Client: Which surface of the target, a Bacillus 3-oxoacyl-ACP synthase, does this minibinder cover?

Target: MNNTNMPKGRGMVKWTPFAAMTEQFDGIREIIKEKNKVARPILTSEEIELIENMLLCSLLSEEEVLITYYEDGYLLTNYMTVTDIDPLNCSILCTDAFYNRITLKFMDVVDAK

Starting binder: NSDEEAIAYAVRLFRRIIELLREQFRVNPDMVEKWFNFLSRVYGEVRRAIIELIGDEEKLRELEREYRKARREYRAFRRRFRRRQ

Predicted complex (target, then binder):
Amino acid sequence: MNNTNMPKGRGMVKWTPFAAMTEQFDGIREIIKEKNKVARPILTSEEIELIENMLLCSLLSEEEVLITYYEDGYLLTNYMTVTDIDPLNCSILCTDAFYNRITLKFMDVVDAK
Amino acid sequence: NSDEEAIAYAVRLFRRIIELLREQFRVNPDMVEKWFNFLSRVYGEVRRAIIELIGDEEKLRELEREYRKARREYRAFRRRFRRRQ
């Protein structure tokens, strides 16, 4: 059975009060998510240089670094090892403790220690 | 032009790798070969991109000059390190 007869606002079926409340809560949840987003941090050239040095050292020494990166309005932090650097795409390939592979742009890394 | 921006960033990273390599001569001599091999890889990638994407002969000559200087320094280091072995 196709739900082609379930267009919004058509037919004899009315929204229940509970269903209407659910849509309102979804709208409120989206507003809260947008309010909790932060702006991309602005880094000094010295901070960028230190981050680049740490990432290069992680690659060449095969040692973990604690990376904080900006993603879609949020700051995320994870221990990762840099396994490759692509200078022309301005990106790094990282592996976490669970062997998940994560590609990050250099500009999205805001701390590495 | 995004190609020029990517190449400019890659050239800055190449230069930083040279600076870090020079530090390894004193601080971490056992790692010098690994740093130089990585520098050489980045040099090859950036050189190829300059030739294929923008064709800027002045940038190419400058990059090659910087790489040859770093290579001379590495070869001098390697001669000293071999003597200690």

Consultant: Its first two helices cover a largely nonpolar patch formed by target L56, C57, L59, L60, P87, L88, C90 and F106, bordered by the acidic E49, E52, E62 and D84. All structures and outcomes here are computed predictions, not laboratory measurements. Each mutant is built on and compared with the baseline, the best design so far.

Client: What does A10W do in the binder's first helix?

Consultant: It is predicted to be very harmful. A10 rests against target P87 and L88, and with tryptophan the binder has no reliable placement. There is probably too little room for so large a ring.

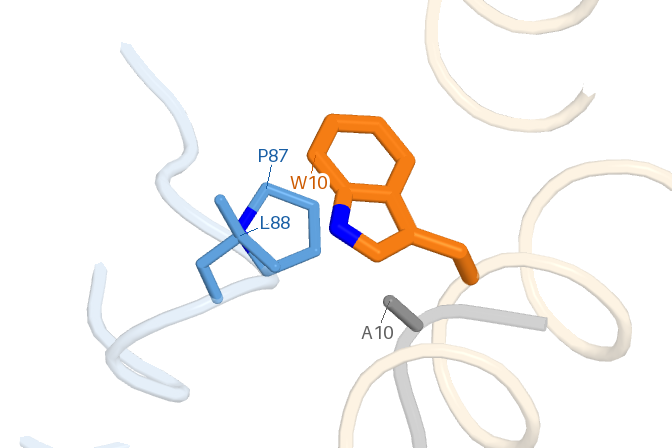
A10W beside target P87 and L88, with the old side chain gray, the new one orange and target residues blue. Dashes in these pictures mark polar contacts in a single prediction; the description keeps to bonds found in a majority of the models.

Client: How about A6E+R41D?

Consultant: This pair is also predicted to be very harmful, leaving the binding mode uncertain. A6 only grazes target P87 and L88, while R41, in the second helix, forms a salt bridge with target D84 and a hydrogen bond to the I85 backbone. Aspartate could repel D84, but neither substitution is tested alone.

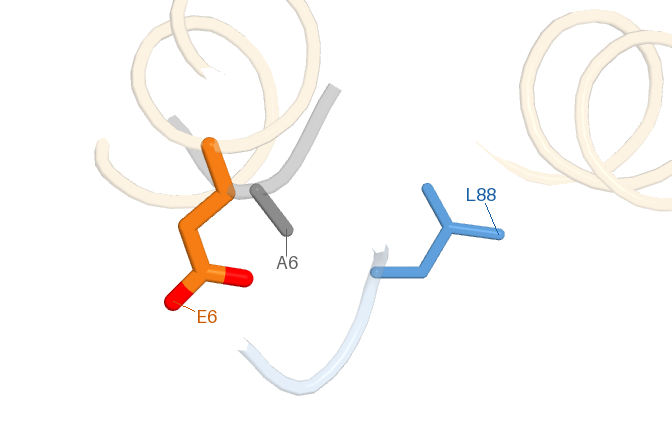
A6E near target L88, with the mutant laid onto the baseline's pose.

Client: And Y9I+A10V?

Consultant: The prediction is very harmful, with no dependable arrangement of the complex. Y9 lies against target C90 and F106 and hydrogen-bonds to E52. Losing its ring, crowding target P87 and L88 with valine, or both could be responsible.

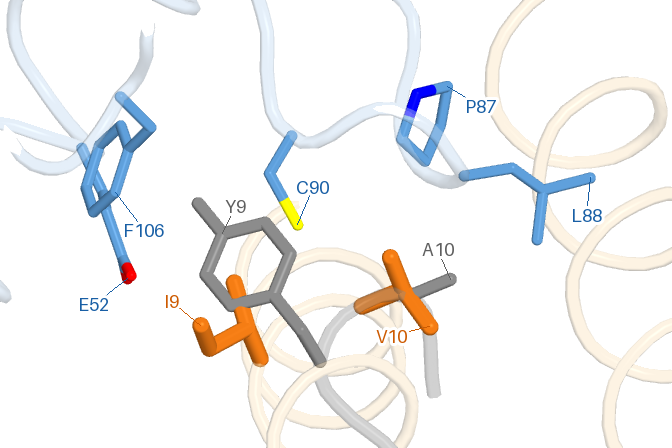
Y9I+A10V with target E52, P87, L88, C90 and F106.

Client: What happens with R16Y+E45F?

Consultant: Together they are predicted to be very harmful, and the binder cannot be placed with confidence. R16, in the first helix, forms salt bridges with target E49 and E52, while E45, in the second, only brushes target P87 and L88. Tyrosine cannot keep that charge pairing, though the bulky phenylalanine may also matter.

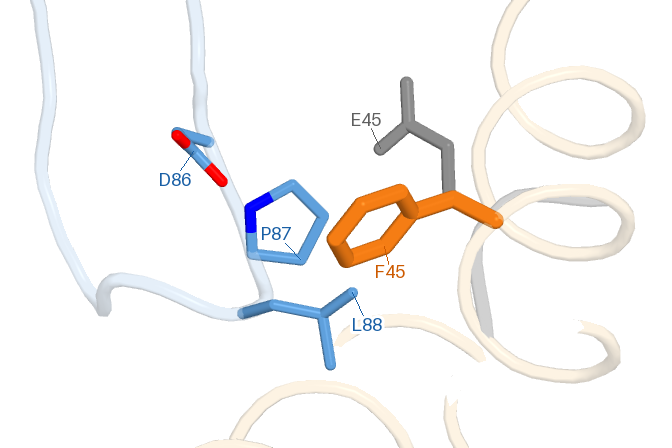
E45F near target D86, P87 and L88, with the mutant laid onto the baseline's pose.

Client: Does N28E change anything?

Consultant: It is predicted to be harmless, with no real gain, so the baseline stays. Neither side chain at this loop position keeps a contact with the target, although binder L13 picks up target F106.

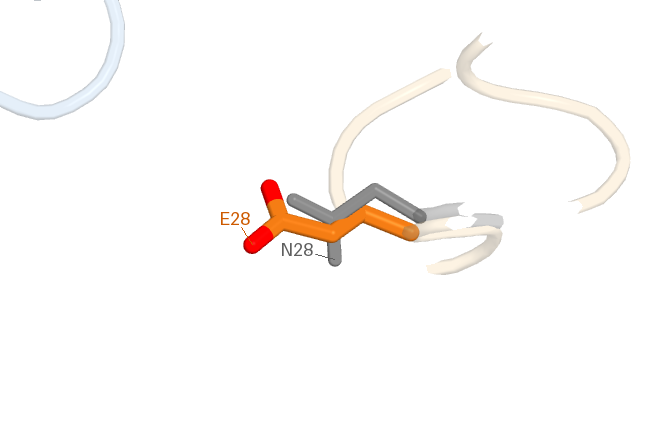
N28E, with no target residue close enough to draw.

Client: What about W35Y in the second helix?

Consultant: That substitution is predicted to be harmful. W35 spans target L56, C57 and L60, whereas tyrosine reaches only L60. The smaller ring apparently covers too little of the patch, even with binder L13 gaining target F106.

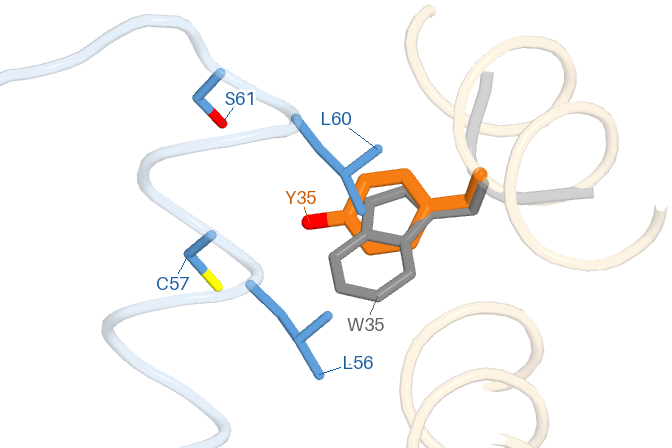
W35Y with target L56, C57, L60 and S61.

Client: How does A10L+K34R fare?

Consultant: It is predicted to be very harmful, and no trustworthy pose emerges. K34, in the second helix, touches target L60, hydrogen-bonds to its backbone and pairs with target E62. Arginine keeps the charge, so crowding at binder position 10 is my suspicion. That fits the other mutants there, but this pair cannot prove it.

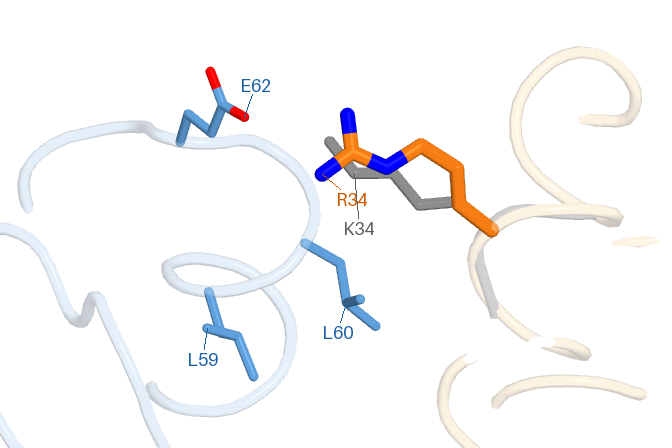
K34R near target L59, L60 and E62, with the mutant laid onto the baseline's pose.

Client: And V11S?

Consultant: The prediction is harmless, about level with the baseline, which keeps V11. Although it adjoins A10 in the first helix, neither valine nor serine steadily engages the target.

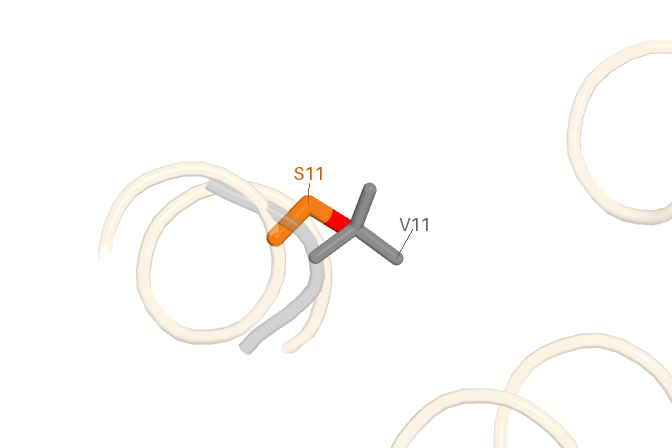
V11S, with no target residue near enough to show.

Client: What does F38I do in the second helix?

Consultant: It is predicted to be harmful. F38 covers target L56, L59 and L60, and isoleucine retains only L59, while binder L13 gains target F106. A side chain that branches right beside the backbone may fit this spot poorly.

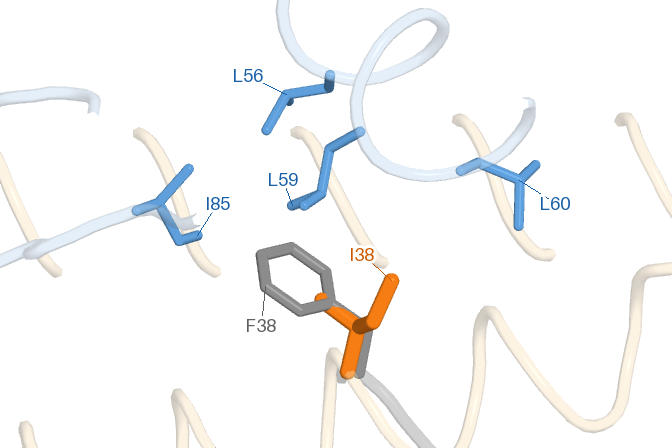
F38I with target L56, L59, L60 and I85.

Client: How about R16K?

Consultant: This one is predicted to be harmless, but no better, so R16 stays. Lysine gives up the salt bridges to target E49 and E52, instead lying against E52 and L56 and hydrogen-bonding to N53. The new contacts plausibly offset the loss.

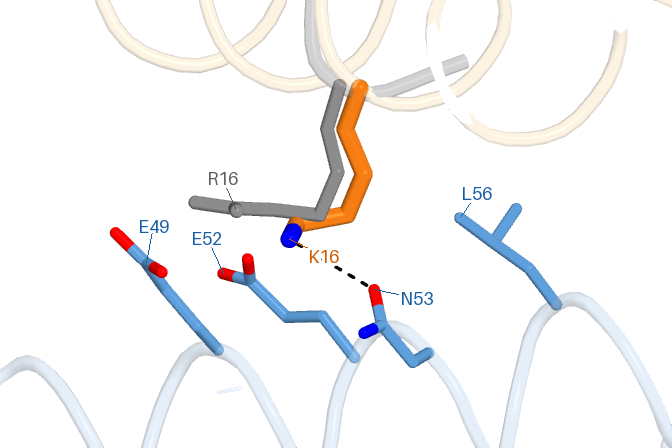
R16K with target E49, E52, N53 and L56.

Client: And L20I, in the first helix?

Consultant: It is predicted to be harmful. Leucine sits against target N53 and L56, which isoleucine hardly reaches. As the two are the same size, shape is the likely cause.

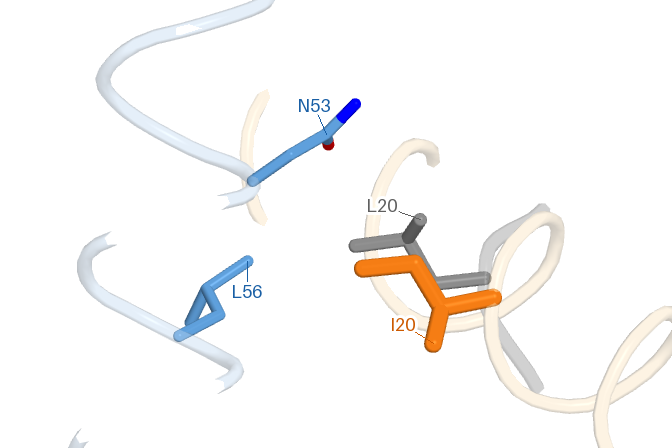
L20I with target N53 and L56.

Client: What comes of Y9F?

Consultant: It is predicted to be helpful and becomes the baseline. The ring stays on target C90 and F106, the hydrogen bond to target E52 disappears, and binder R16 gains contact with target L56. Perhaps the hydroxyl's bond does not repay the cost of taking it out of water.

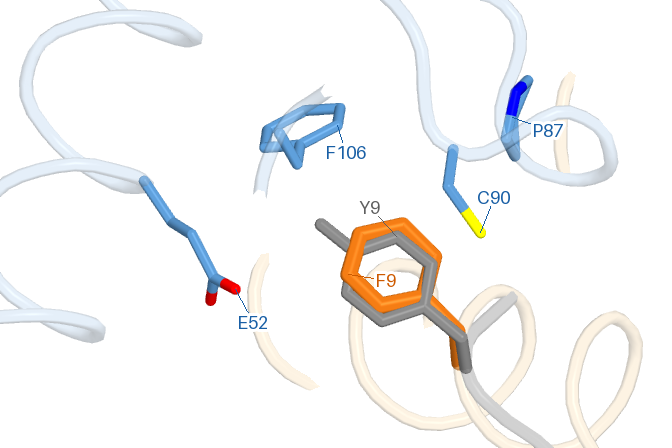
Y9F with target E52, P87, C90 and F106.

Client: With F9 in place, what does R12T do?

Consultant: The substitution is predicted to be harmful. In this baseline, R12 in the first helix forms a salt bridge with target E52. Threonine, short and neutral, makes no lasting contact, which suggests that the charge pairing matters.

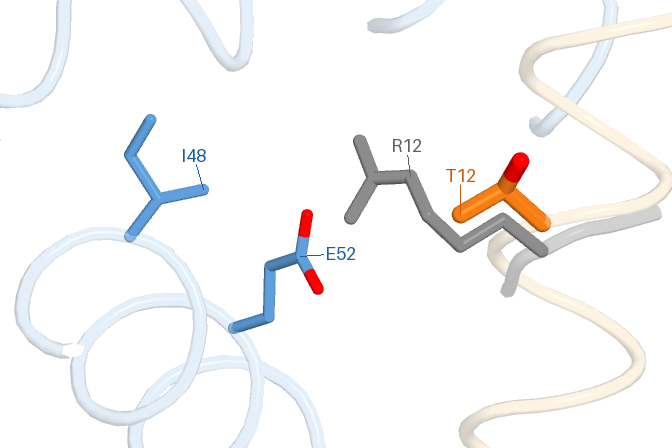
R12T with target I48 and E52.

Client: And L13I next door?

Consultant: It is predicted to be harmless, without enough gain to be kept. Isoleucine holds target P87 and F106 and trades L56 for E52. Binder F9 gains target P87, while binder M31 and F38 lose target L60 and I85 respectively, so the shifts may roughly cancel.

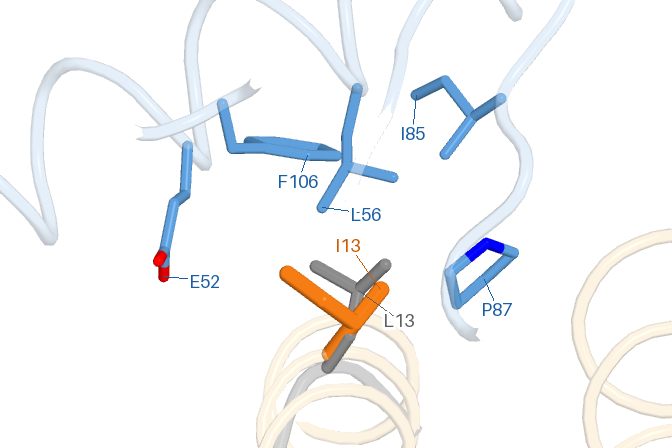
L13I with target E52, L56, I85, P87 and F106.

Client: What about R12G+R16K?

Consultant: That combination is predicted to be very harmful. Glycine loses the bridge to target E52, and binder M31 loses target L60. K16 pairs with target E49, hydrogen-bonds to N53 and touches L56, so neither position now bridges to E52. R16K alone is harmless on the earlier baseline, which points to the helix-weakening glycine or to the combined loss.

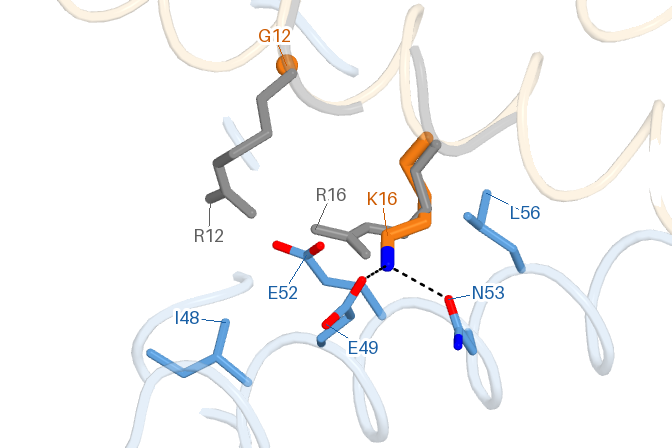
R12G+R16K with target I48, E49, E52, N53 and L56.

Client: How does F38L+R84A do?

Consultant: It is predicted to be helpful, and both substitutions enter the baseline. L38 keeps target L59 and L60 but drops L56 and I85, and binder position 84, in the third helix, has no stable target contact either way. Binder L13 and R16 also lose target L56, and binder K34 loses its hydrogen bond to the target L60 backbone. These contacts do not explain the gain, and neither substitution can take the credit alone.

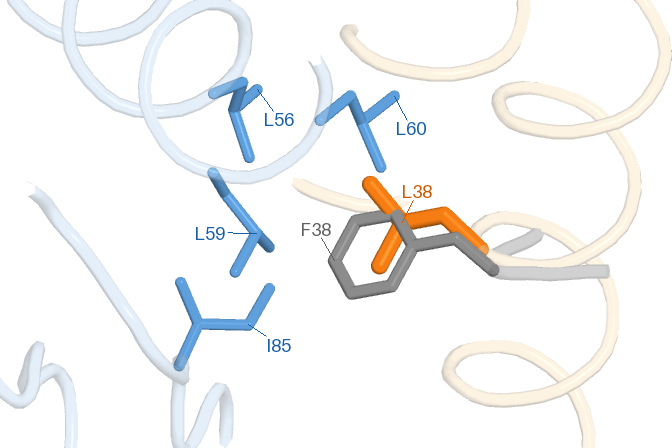
F38L with target L56, L59, L60 and I85.

Client: And F9V+M31T?

Consultant: The pair is predicted to be very harmful. Valine keeps target C90 but loses F106, and threonine, in the second helix, loses methionine's contact with target L60. Binder L38 gains target I85, but shortening either or both of the other side chains probably costs more.

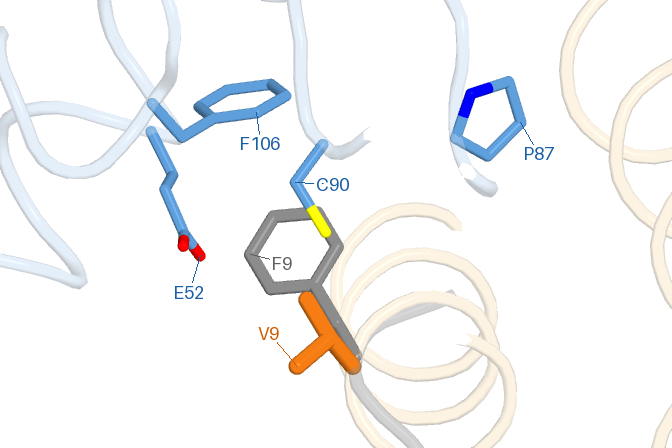
F9V with target E52, P87, C90 and F106.

Client: Which design comes out best overall?

Consultant: The one carrying Y9F+F38L+R84A, predicted to be far better than the start, with a confidently modelled interface.

Final binder: NSDEEAIAFAVRLFRRIIELLREQFRVNPDMVEKWFNLLSRVYGEVRRAIIELIGDEEKLRELEREYRKARREYRAFRRRFRRAQ

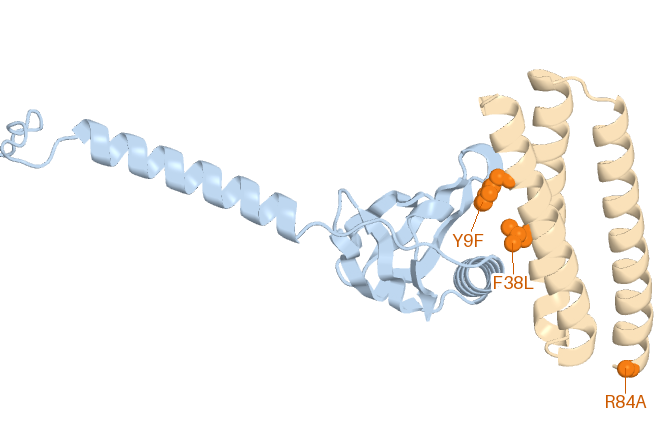
The whole final complex, with the target pale blue, the binder pale orange and the side chains changed by Y9F+F38L+R84A as orange spheres.

Client: So what does this target want from a binder?

Consultant: The predictions favor well-fitted nonpolar side chains in the middle. On the binder's first helix, that means phenylalanine at 9 against target C90 and F106, a small alanine at 10 against P87 and L88, leucine or isoleucine at 13 against P87 and F106, and leucine at 20 against N53. On the second, it means tryptophan at 35 across target L56, C57 and L60, and leucine or phenylalanine at 38 against L59 and L60.

At the acidic rim they favor positive charge: arginine at binder position 12 and arginine or lysine at 16, near target E52 and E49. Binder R41, facing target D84, and binder M31, on target L60, also look worth keeping, though they are only changed in pairs. The predictions argue against enlarging binder position 10, putting isoleucine at 20 or 38, shrinking W35, removing the ring at 9, or stripping the rim of its positive partners.